The target is S-adenosylmethionine decarboxylase proenzyme from Neolewinella, and the binder is a 91-residue minibinder. The structures and the changes in binding described here are all computed predictions; none has been measured.

Target sequence: MPAPKSFPLPPGTKVLGRHVHLDLYECTAGILSAPADSERILNAAAHEMNATIVGSHFHAFNPHGVSGVVVIAESHLTVHTWPEHNYAAIDIFSCGDLDLDAGIKLLIAEFGARRHYLAAFDRGWVNDHSSGG
Starting binder sequence: DNNISPELAERAMEYVRREIPKLSPYEQQEYQQALKALENRAEGSVILLNLLIALSYIIEPEQRKLVAEIAKAGSIPDKFKALEKFVDAAN

The two are predicted to dock like this:
């Protein structure tokens, strides 16, 4: 899926956060089946982005697939895997000043994805002008 | 014990149903896509995952503290205890 284009922001507009959708295809065999692998990789990505990890939760589905969340101080990362399709969907929701490129590169490398698609969106567009009177 | 009581599960999901509509349409859409990936399973671990994802869109400081308590608890039973405290405080 192609990334959406950014629109020019009106003067005085501030962006509060960013949402990254990352689709990983043709991942390393077996990496998508065990929740421990996804947990390790997402936590490593959060560290690589300079995030403060609060905690996490991962669930392994029967017969296959993993879903999980890593909660960081002001945002989160999620993963959903379909090992039967060698596909993982990753979301990164950031309200802070994180090094998203570093985390994305680590995720692609550690899952061993041979193809990926990336879409990123700004969110929380607010007027930075004071209305004090 | 990795099983959630039906009463706790319903109270937790009632909170989510109340709070998700207060999010922006974009955030609501993202949450609904995350729900599809979870396949609406009734397992306690899936309910915890659903709740953590939903609550992670909420940036209010008081709610973030409670989300943190659930997220950092070391075991599923401890996450349920933290969740019970959360829903008791929210009601």
């Amino acid at each position: 899926m192609p990334a959406p284009k950014s629109f020019p922001l009106p003067p005085g507009t501030k962006v509060l956060g960013r949402h990254v959708h990352l689709d990983l295809y043709e991942c390393t065999a077996g990496i998508l089946s065990a929740p421990a692998d996804s947990e390790r990789i997402l936590n490593a990505a959060a560290h690589e982005m300079n995030a403060t990890i609060v905690g996490s939760h991962f669930h392994a589905f029967n017969p296959h697939g993993v879903s999980g969340v890593v909660v960081i101080a002001e945002s989160h990362l999620t993963v959903h895997t379909w090992p039967e399709h060698n596909y993982a969907a990753i979301d990164i929701f950031s309200c802070g000043d994180l090094d998203l490129d570093a985390g994305i590169k680590l995720l692609i490398a550690e899952f061993g994805a041979r193809r990926h698609y990336l879409a990123a969106f700004d969110r929380g567009w607010v007027n930075d002008h004071s209305s004090g009177g | 014990d990795n099983n959630i009581s039906p009463e706790l599960a319903e109270r937790a999901m009632e909170y989510v149903r109340r709070e998700i509509p207060k999010l922006s349409p974009y955030e609501q859409q993202e949450y609904q896509q995350a729900l599809k990936a979870l396949e609406n399973r009734a397992e306690g671990s899936v309910i915890l995952l659903n709740l953590l994802i939903a609550l992670s869109y909420i940036i209010e400081p008081e709610q973030r503290k409670l989300v943190a308590e659930i997220a950092k608890a070391g075991s599923i039973p401890d996450k349920f205890k933290a969740l019970e405290k959360f829903v008791d405080a929210a009601n």

The first round makes the mutation L52F, in the middle of the binder's helix 3. In the starting design, which serves as the first reference, L52 packs against the target's H57 and V69. With phenylalanine there, predicted affinity falls, and L52 stays. The model settles on no reliable placement for the variant, so its contacts cannot be read. A flat aromatic ring may simply fit less well than leucine between these two target residues.

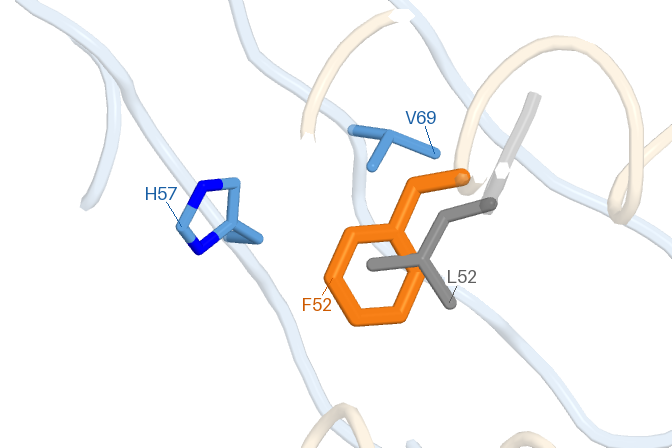
Close-up of L52F, with the old side chain in gray, the new one in orange and the target's H57 and V69 in blue. Here and below, any dashes link polar atoms that lie close in one sampled model; the text goes by what most predictions agree on, which may be fewer bonds.

The second round turns to the far end of the same helix with S56V. The binder's S56 is a small polar residue resting against the target's H76. Valine is bulkier and cannot hydrogen-bond through its side chain. Predicted affinity falls sharply, so the reference keeps serine. Again the variant has no trustworthy pose, and the added bulk is a possible reason rather than an observed one.

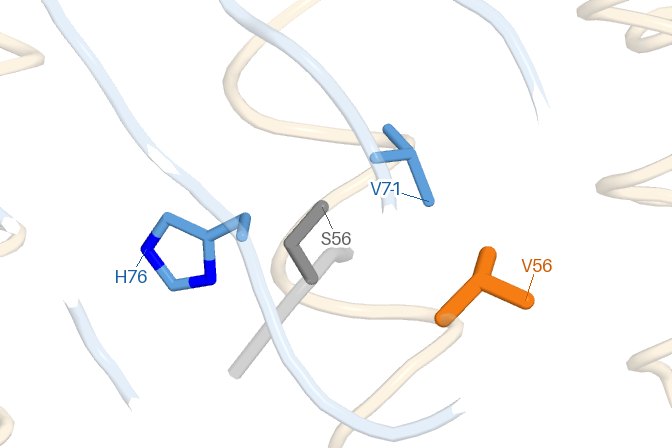
Close-up of S56V, the variant laid onto the earlier design's pose, with the target's V71 and H76.

Next door, the third round makes Y57F, which removes only a hydroxyl group. Y57 lies against the target's H76. Here predicted affinity rises, and F57 is carried forward in a new reference. The phenylalanine still covers H76 and now also reaches the target's F93, while the binder's Y26 gains contact with R123. A ring without a hydroxyl probably sits more comfortably beside the nonpolar F93.

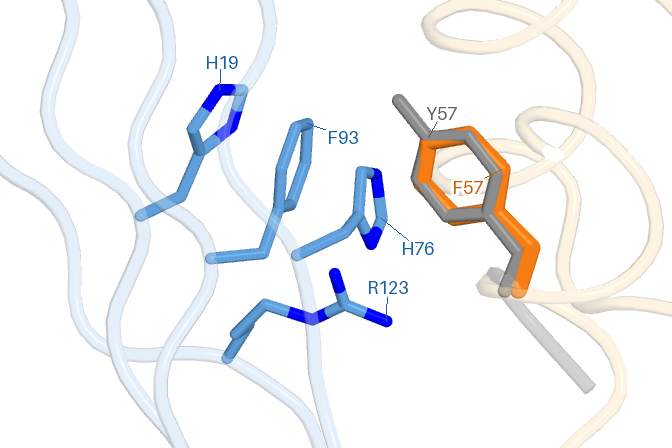
Close-up of Y57F, with the target's H19, H76, F93 and R123.

The fourth round joins two mutations, E60D/Q63H. E60 is in the loop after helix 3 and Q63 is in helix 4; neither has a steady contact with the target. The pair brings a large rise in predicted affinity, and both mutations enter the reference. Yet D60 and H63 touch nothing either. Elsewhere, the binder's E30 moves off the target's H19 and away from the like-charged D91, and R41 leaves F61. These contacts do not explain the size of the gain, and the round cannot say which mutation matters.

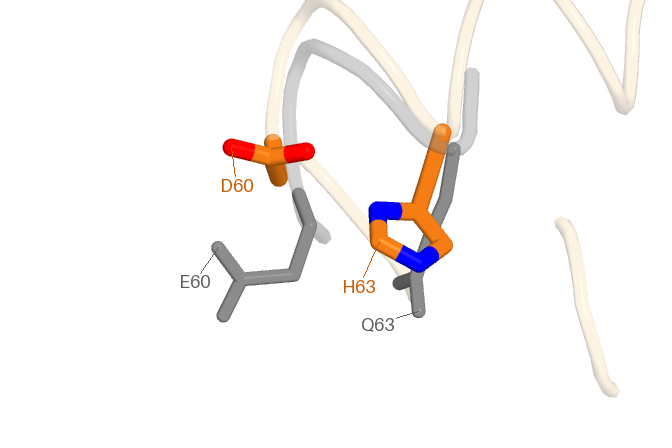
Close-up of E60D/Q63H, where no target residue is close enough to be drawn.

In the fifth round the mutations are Y26E/S56R. Y26, on helix 2, both packs against the target's H19 and hydrogen-bonds to it; S56 still rests on H76. Together the changes cut predicted affinity heavily, and neither is kept. E26 touches nothing steadily, while R56 packs on F61, H80 and W82 and hydrogen-bonds to H80. The binder as a whole sits differently, so the loss cannot be assigned to one mutation from this round alone.

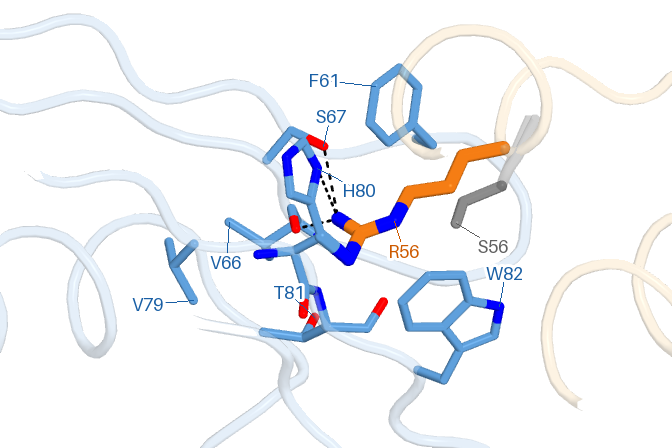
Close-up of S56R, the old binder laid onto the new pose, with the target's F61, V66, S67, V79, H80, T81 and W82.

The sixth round tests Y26E by itself, against the same H19 contacts. The change alone is enough for a large predicted loss of affinity, and Y26 remains. E26 has no steady partner on the target, although the binder's A71 gains a backbone-to-backbone hydrogen bond with the target's S56. Losing the aromatic contact with H19 is the likely cost.

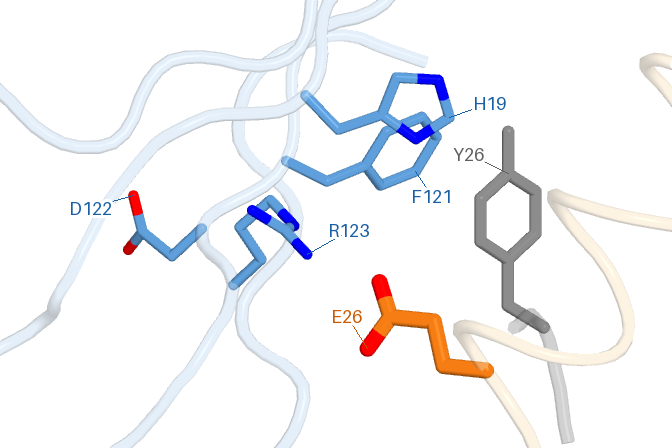
Close-up of Y26E, with the target's H19, F121, D122 and R123.

Y26H, in the seventh round, offers a smaller, polar ring at the same place. Predicted affinity falls, though less severely than with glutamate, and the reference is unchanged. H26 keeps a hydrogen bond to the target's H19 but no longer packs on it, and the binder's E43 gains a hydrogen bond to H59. The smaller ring probably covers H19 less well.

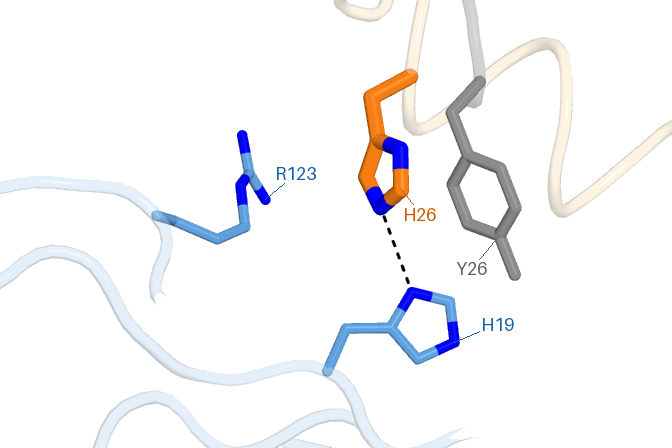
Close-up of Y26H, with the target's H19 and R123.

The eighth round is E43L, in the loop before helix 3, where E43 only grazes the target's H59. Leucine exchanges a charge for a greasy side chain. The result is a steep drop in predicted affinity, and E43 is retained. L43 actually packs on H59, so the contacts do not account for the loss; perhaps a charged or polar neighbor suits this histidine better.

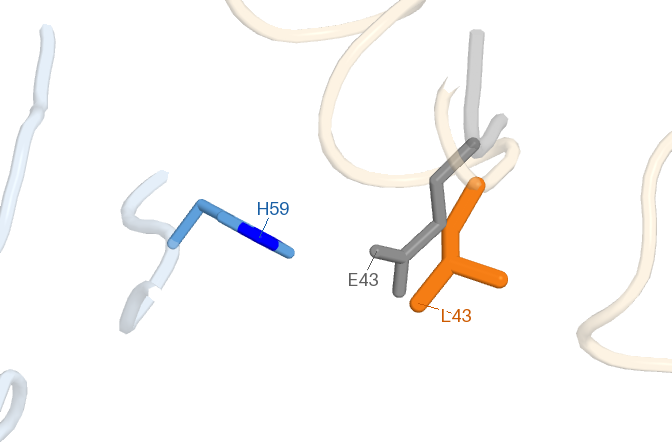
Close-up of E43L, with the target's H59.

The ninth round places a positive charge on helix 2 with Q33R. Q33 has no steady contact with the target. Despite what arginine might offer, predicted affinity falls a long way, and Q33 stays. R33 does hydrogen-bond to the target's H21 and form a salt bridge with D91. But E30 returns to H19 and to its uneasy place near D91, A37 packs on H80, and the binder's R64 loses a hydrogen bond to the backbone of S75. The new contacts may cost more than they bring, though the model does not show why.

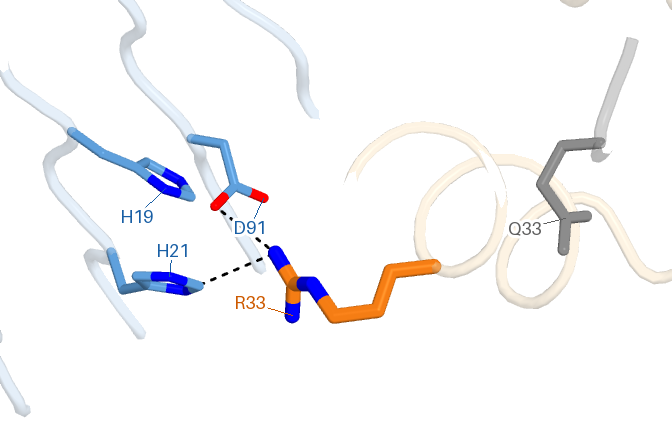
Close-up of Q33R, the old binder laid onto the new pose, with the target's H19, H21 and D91.

Y26T follows in the tenth round, replacing the ring on H19 with a short polar side chain. Predicted affinity drops steeply once more, leaving Y26 in the reference. T26 reaches no target residue steadily, and the binder's S45 stops packing on H59. Threonine is likely too small to replace the tyrosine's contacts.

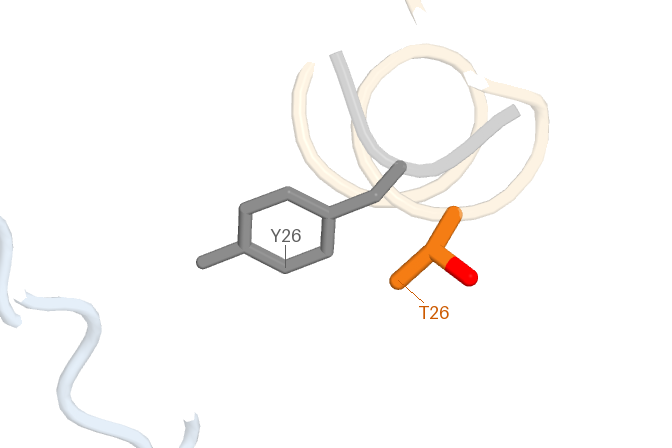
Close-up of Y26T, the old binder laid onto the new pose, with no target residue close enough to be drawn.

In the eleventh round, A71R changes helix 4 where the small A71 lies against the target's G55 and V71. A long, charged side chain takes its place. Predicted affinity is much reduced, and alanine stays. The variant has no dependable pose, but arginine's size and charge are both plausible problems beside a glycine and a valine.

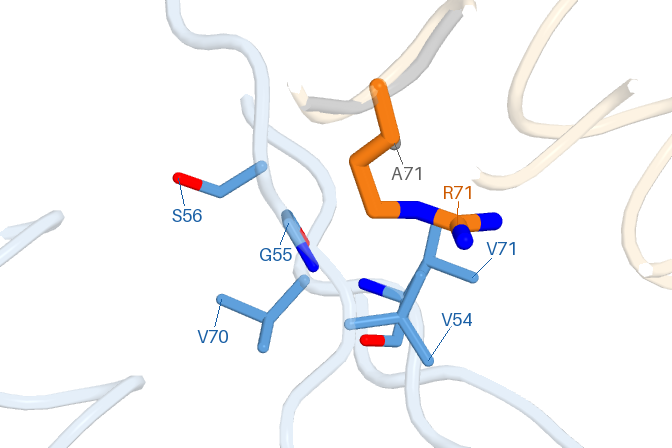
Close-up of A71R, the variant laid onto the earlier design's pose, with the target's V54, G55, S56, V70 and V71.

The twelfth round returns to the serine on H76 with S56N, which stays polar but grows larger. The outcome is a large fall in predicted affinity, so the mutation is dropped. N56 still packs on H76, but F57 no longer does, and R64 loses its hydrogen bond to the backbone of the target's I72. The extra size may disturb these neighbors.

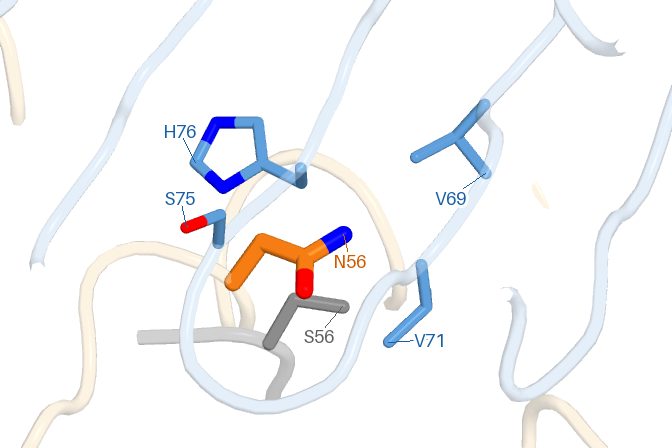
Close-up of S56N, with the target's V69, V71, S75 and H76.

Y26R, the thirteenth round, brings length and positive charge to the position facing H19. The reference survives this one too, as predicted affinity falls greatly. R26 leaves H19 and packs on the target's F121 instead, while the binder's V46 gains contact with F61. Those contacts evidently do not make up for the tyrosine's hold on H19 in the model.

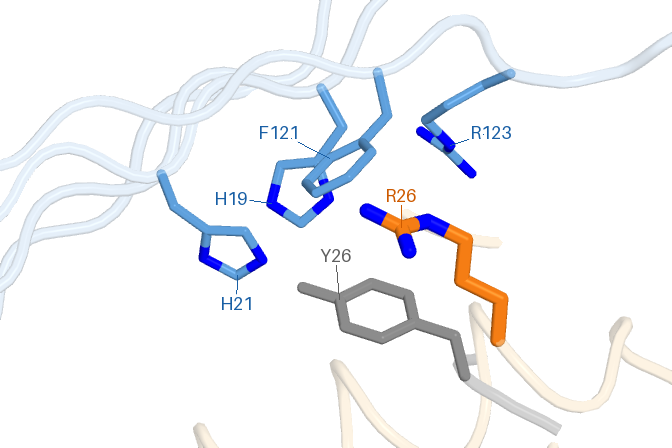
Close-up of Y26R, with the target's H19, H21, F121 and R123.

The fourteenth round is L48Y, on helix 3, where L48 packs on the target's H57. Tyrosine is larger and carries a hydroxyl. Predicted affinity falls by a wide margin, and L48 is kept. No reliable pose emerges, so the reason stays open; the larger side chain may not fit.

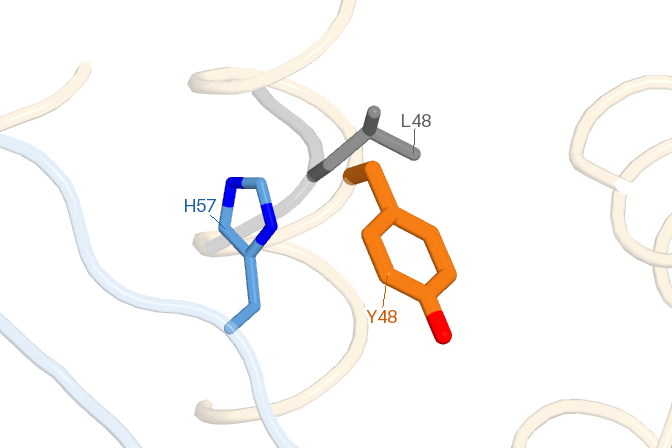
Close-up of L48Y, with the target's H57.

The fifteenth round combines F57Y/A68S. The first restores the hydroxyl beside the target's H76 and F93; the second alters a helix 4 alanine that just brushes V54. The pair lowers predicted affinity, and both are set aside. Y57 touches H19 and H76 but not F93, S68 still only brushes V54, and Y26 and V46 gain contacts with F121 and F61. Losing F93 fits the earlier gain from Y57F, but the part played by A68S is unknown.

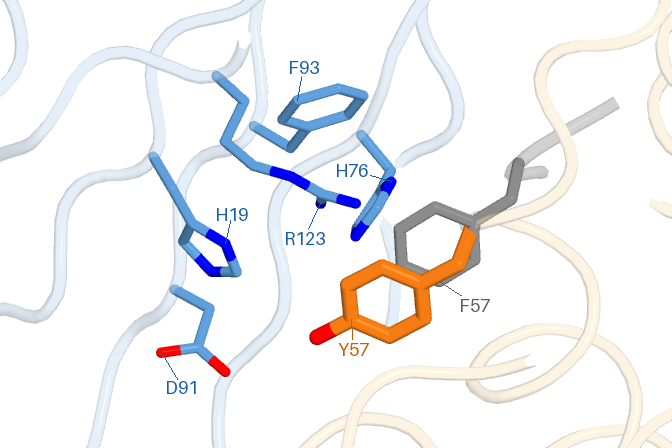
Close-up of F57Y, with the target's H19, H76, D91, F93 and R123.

The sixteenth round pairs I59D/A68W. I59, in the loop after helix 3, lightly touches the target's C95, and A68 brushes V54. Predicted affinity suffers a large fall, and the reference keeps both original residues. D59 loses its touch, whereas W68 packs on V54. E43 gains a hydrogen bond to H59, but R64 loses its hydrogen bonds to the backbones of I72 and S75. Those losses may contribute; the mutations cannot be judged separately.

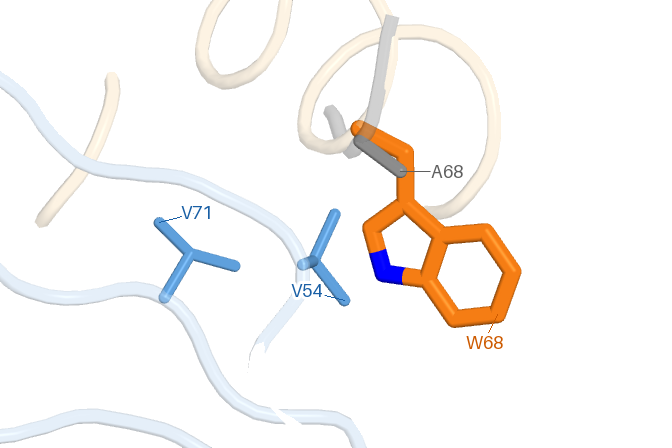
Close-up of A68W, with the target's V54 and V71.

S56T, in the seventeenth round, is a gentler change on H76: the hydroxyl remains and a methyl group is added. Even so, the predicted loss of affinity is large, and serine stays. T56 packs on V71 and H76 and hydrogen-bonds to H76, and A71 gains a backbone-to-backbone hydrogen bond with the target's S56. Against this, R64 loses its bond to the backbone of S75. The methyl group's extra bulk may be what this spot cannot absorb.

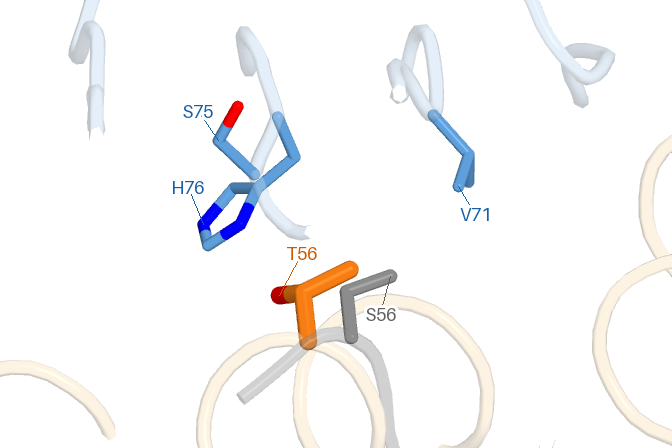
Close-up of S56T, with the target's V71, S75 and H76.

The eighteenth round makes E30A on helix 2. E30 has no steady contact in the reference, though in the starting design it sat near the like-charged D91. With alanine, predicted affinity rises, and A30 joins the reference. It touches nothing on the target either, so the contacts do not explain the gain; removing a negative charge from the neighborhood of D91 is one possibility.

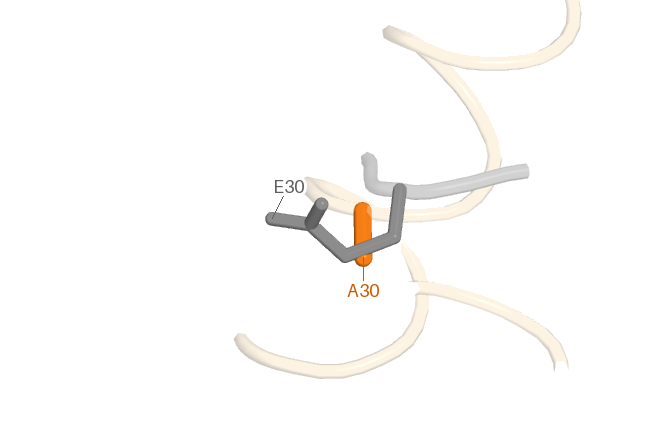
Close-up of E30A, where no target residue is close enough to be drawn.

This is the last round, and its design is the overall best. It carries Y57F, E60D/Q63H and E30A, and its predicted affinity is far above that of the start.

Final binder sequence: DNNISPELAERAMEYVRREIPKLSPYEQQAYQQALKALENRAEGSVILLNLLIALSFIIDPEHRKLVAEIAKAGSIPDKFKALEKFVDAAN

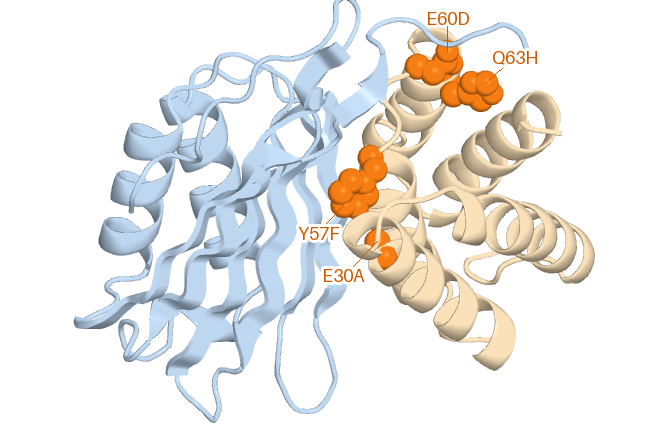
The whole final complex, with the target in pale blue, the binder in pale orange and the side chains that differ from the start as orange spheres.

For this target, the predictions favor a helix 3 that is greasy along its middle and small and polar near its end. L49, L52 and I53 cover the target's H57, V69 and neighboring residues, and the aromatic replacements tried at L48 and L52 both do worse. S45 supplies hydrogen bonds to H57 and H59. Position 56 is best left as serine: valine, asparagine and threonine, all larger, each bring a large predicted loss, and arginine fails in company with Y26E.

Aromatic rings matter at two places. Position 26 favors tyrosine against H19, since glutamate, threonine and arginine do much worse and histidine does worse. Position 57 favors phenylalanine, which reaches both H76 and F93; the return to tyrosine agrees, though it came with A68S.

On helix 4, A71 should stay small beside G55 and V71, and R64 is worth protecting for its hydrogen bonds to the backbones of I72 and S75. Charge needs care: E27 pairs with R123 in the final model, and E43 is better kept than made leucine, but E30 is better as alanine, and a new salt bridge from R33 to D91 does not pay. The large gain from E60D/Q63H belongs to the pair, away from any direct contact, and its cause remains unknown.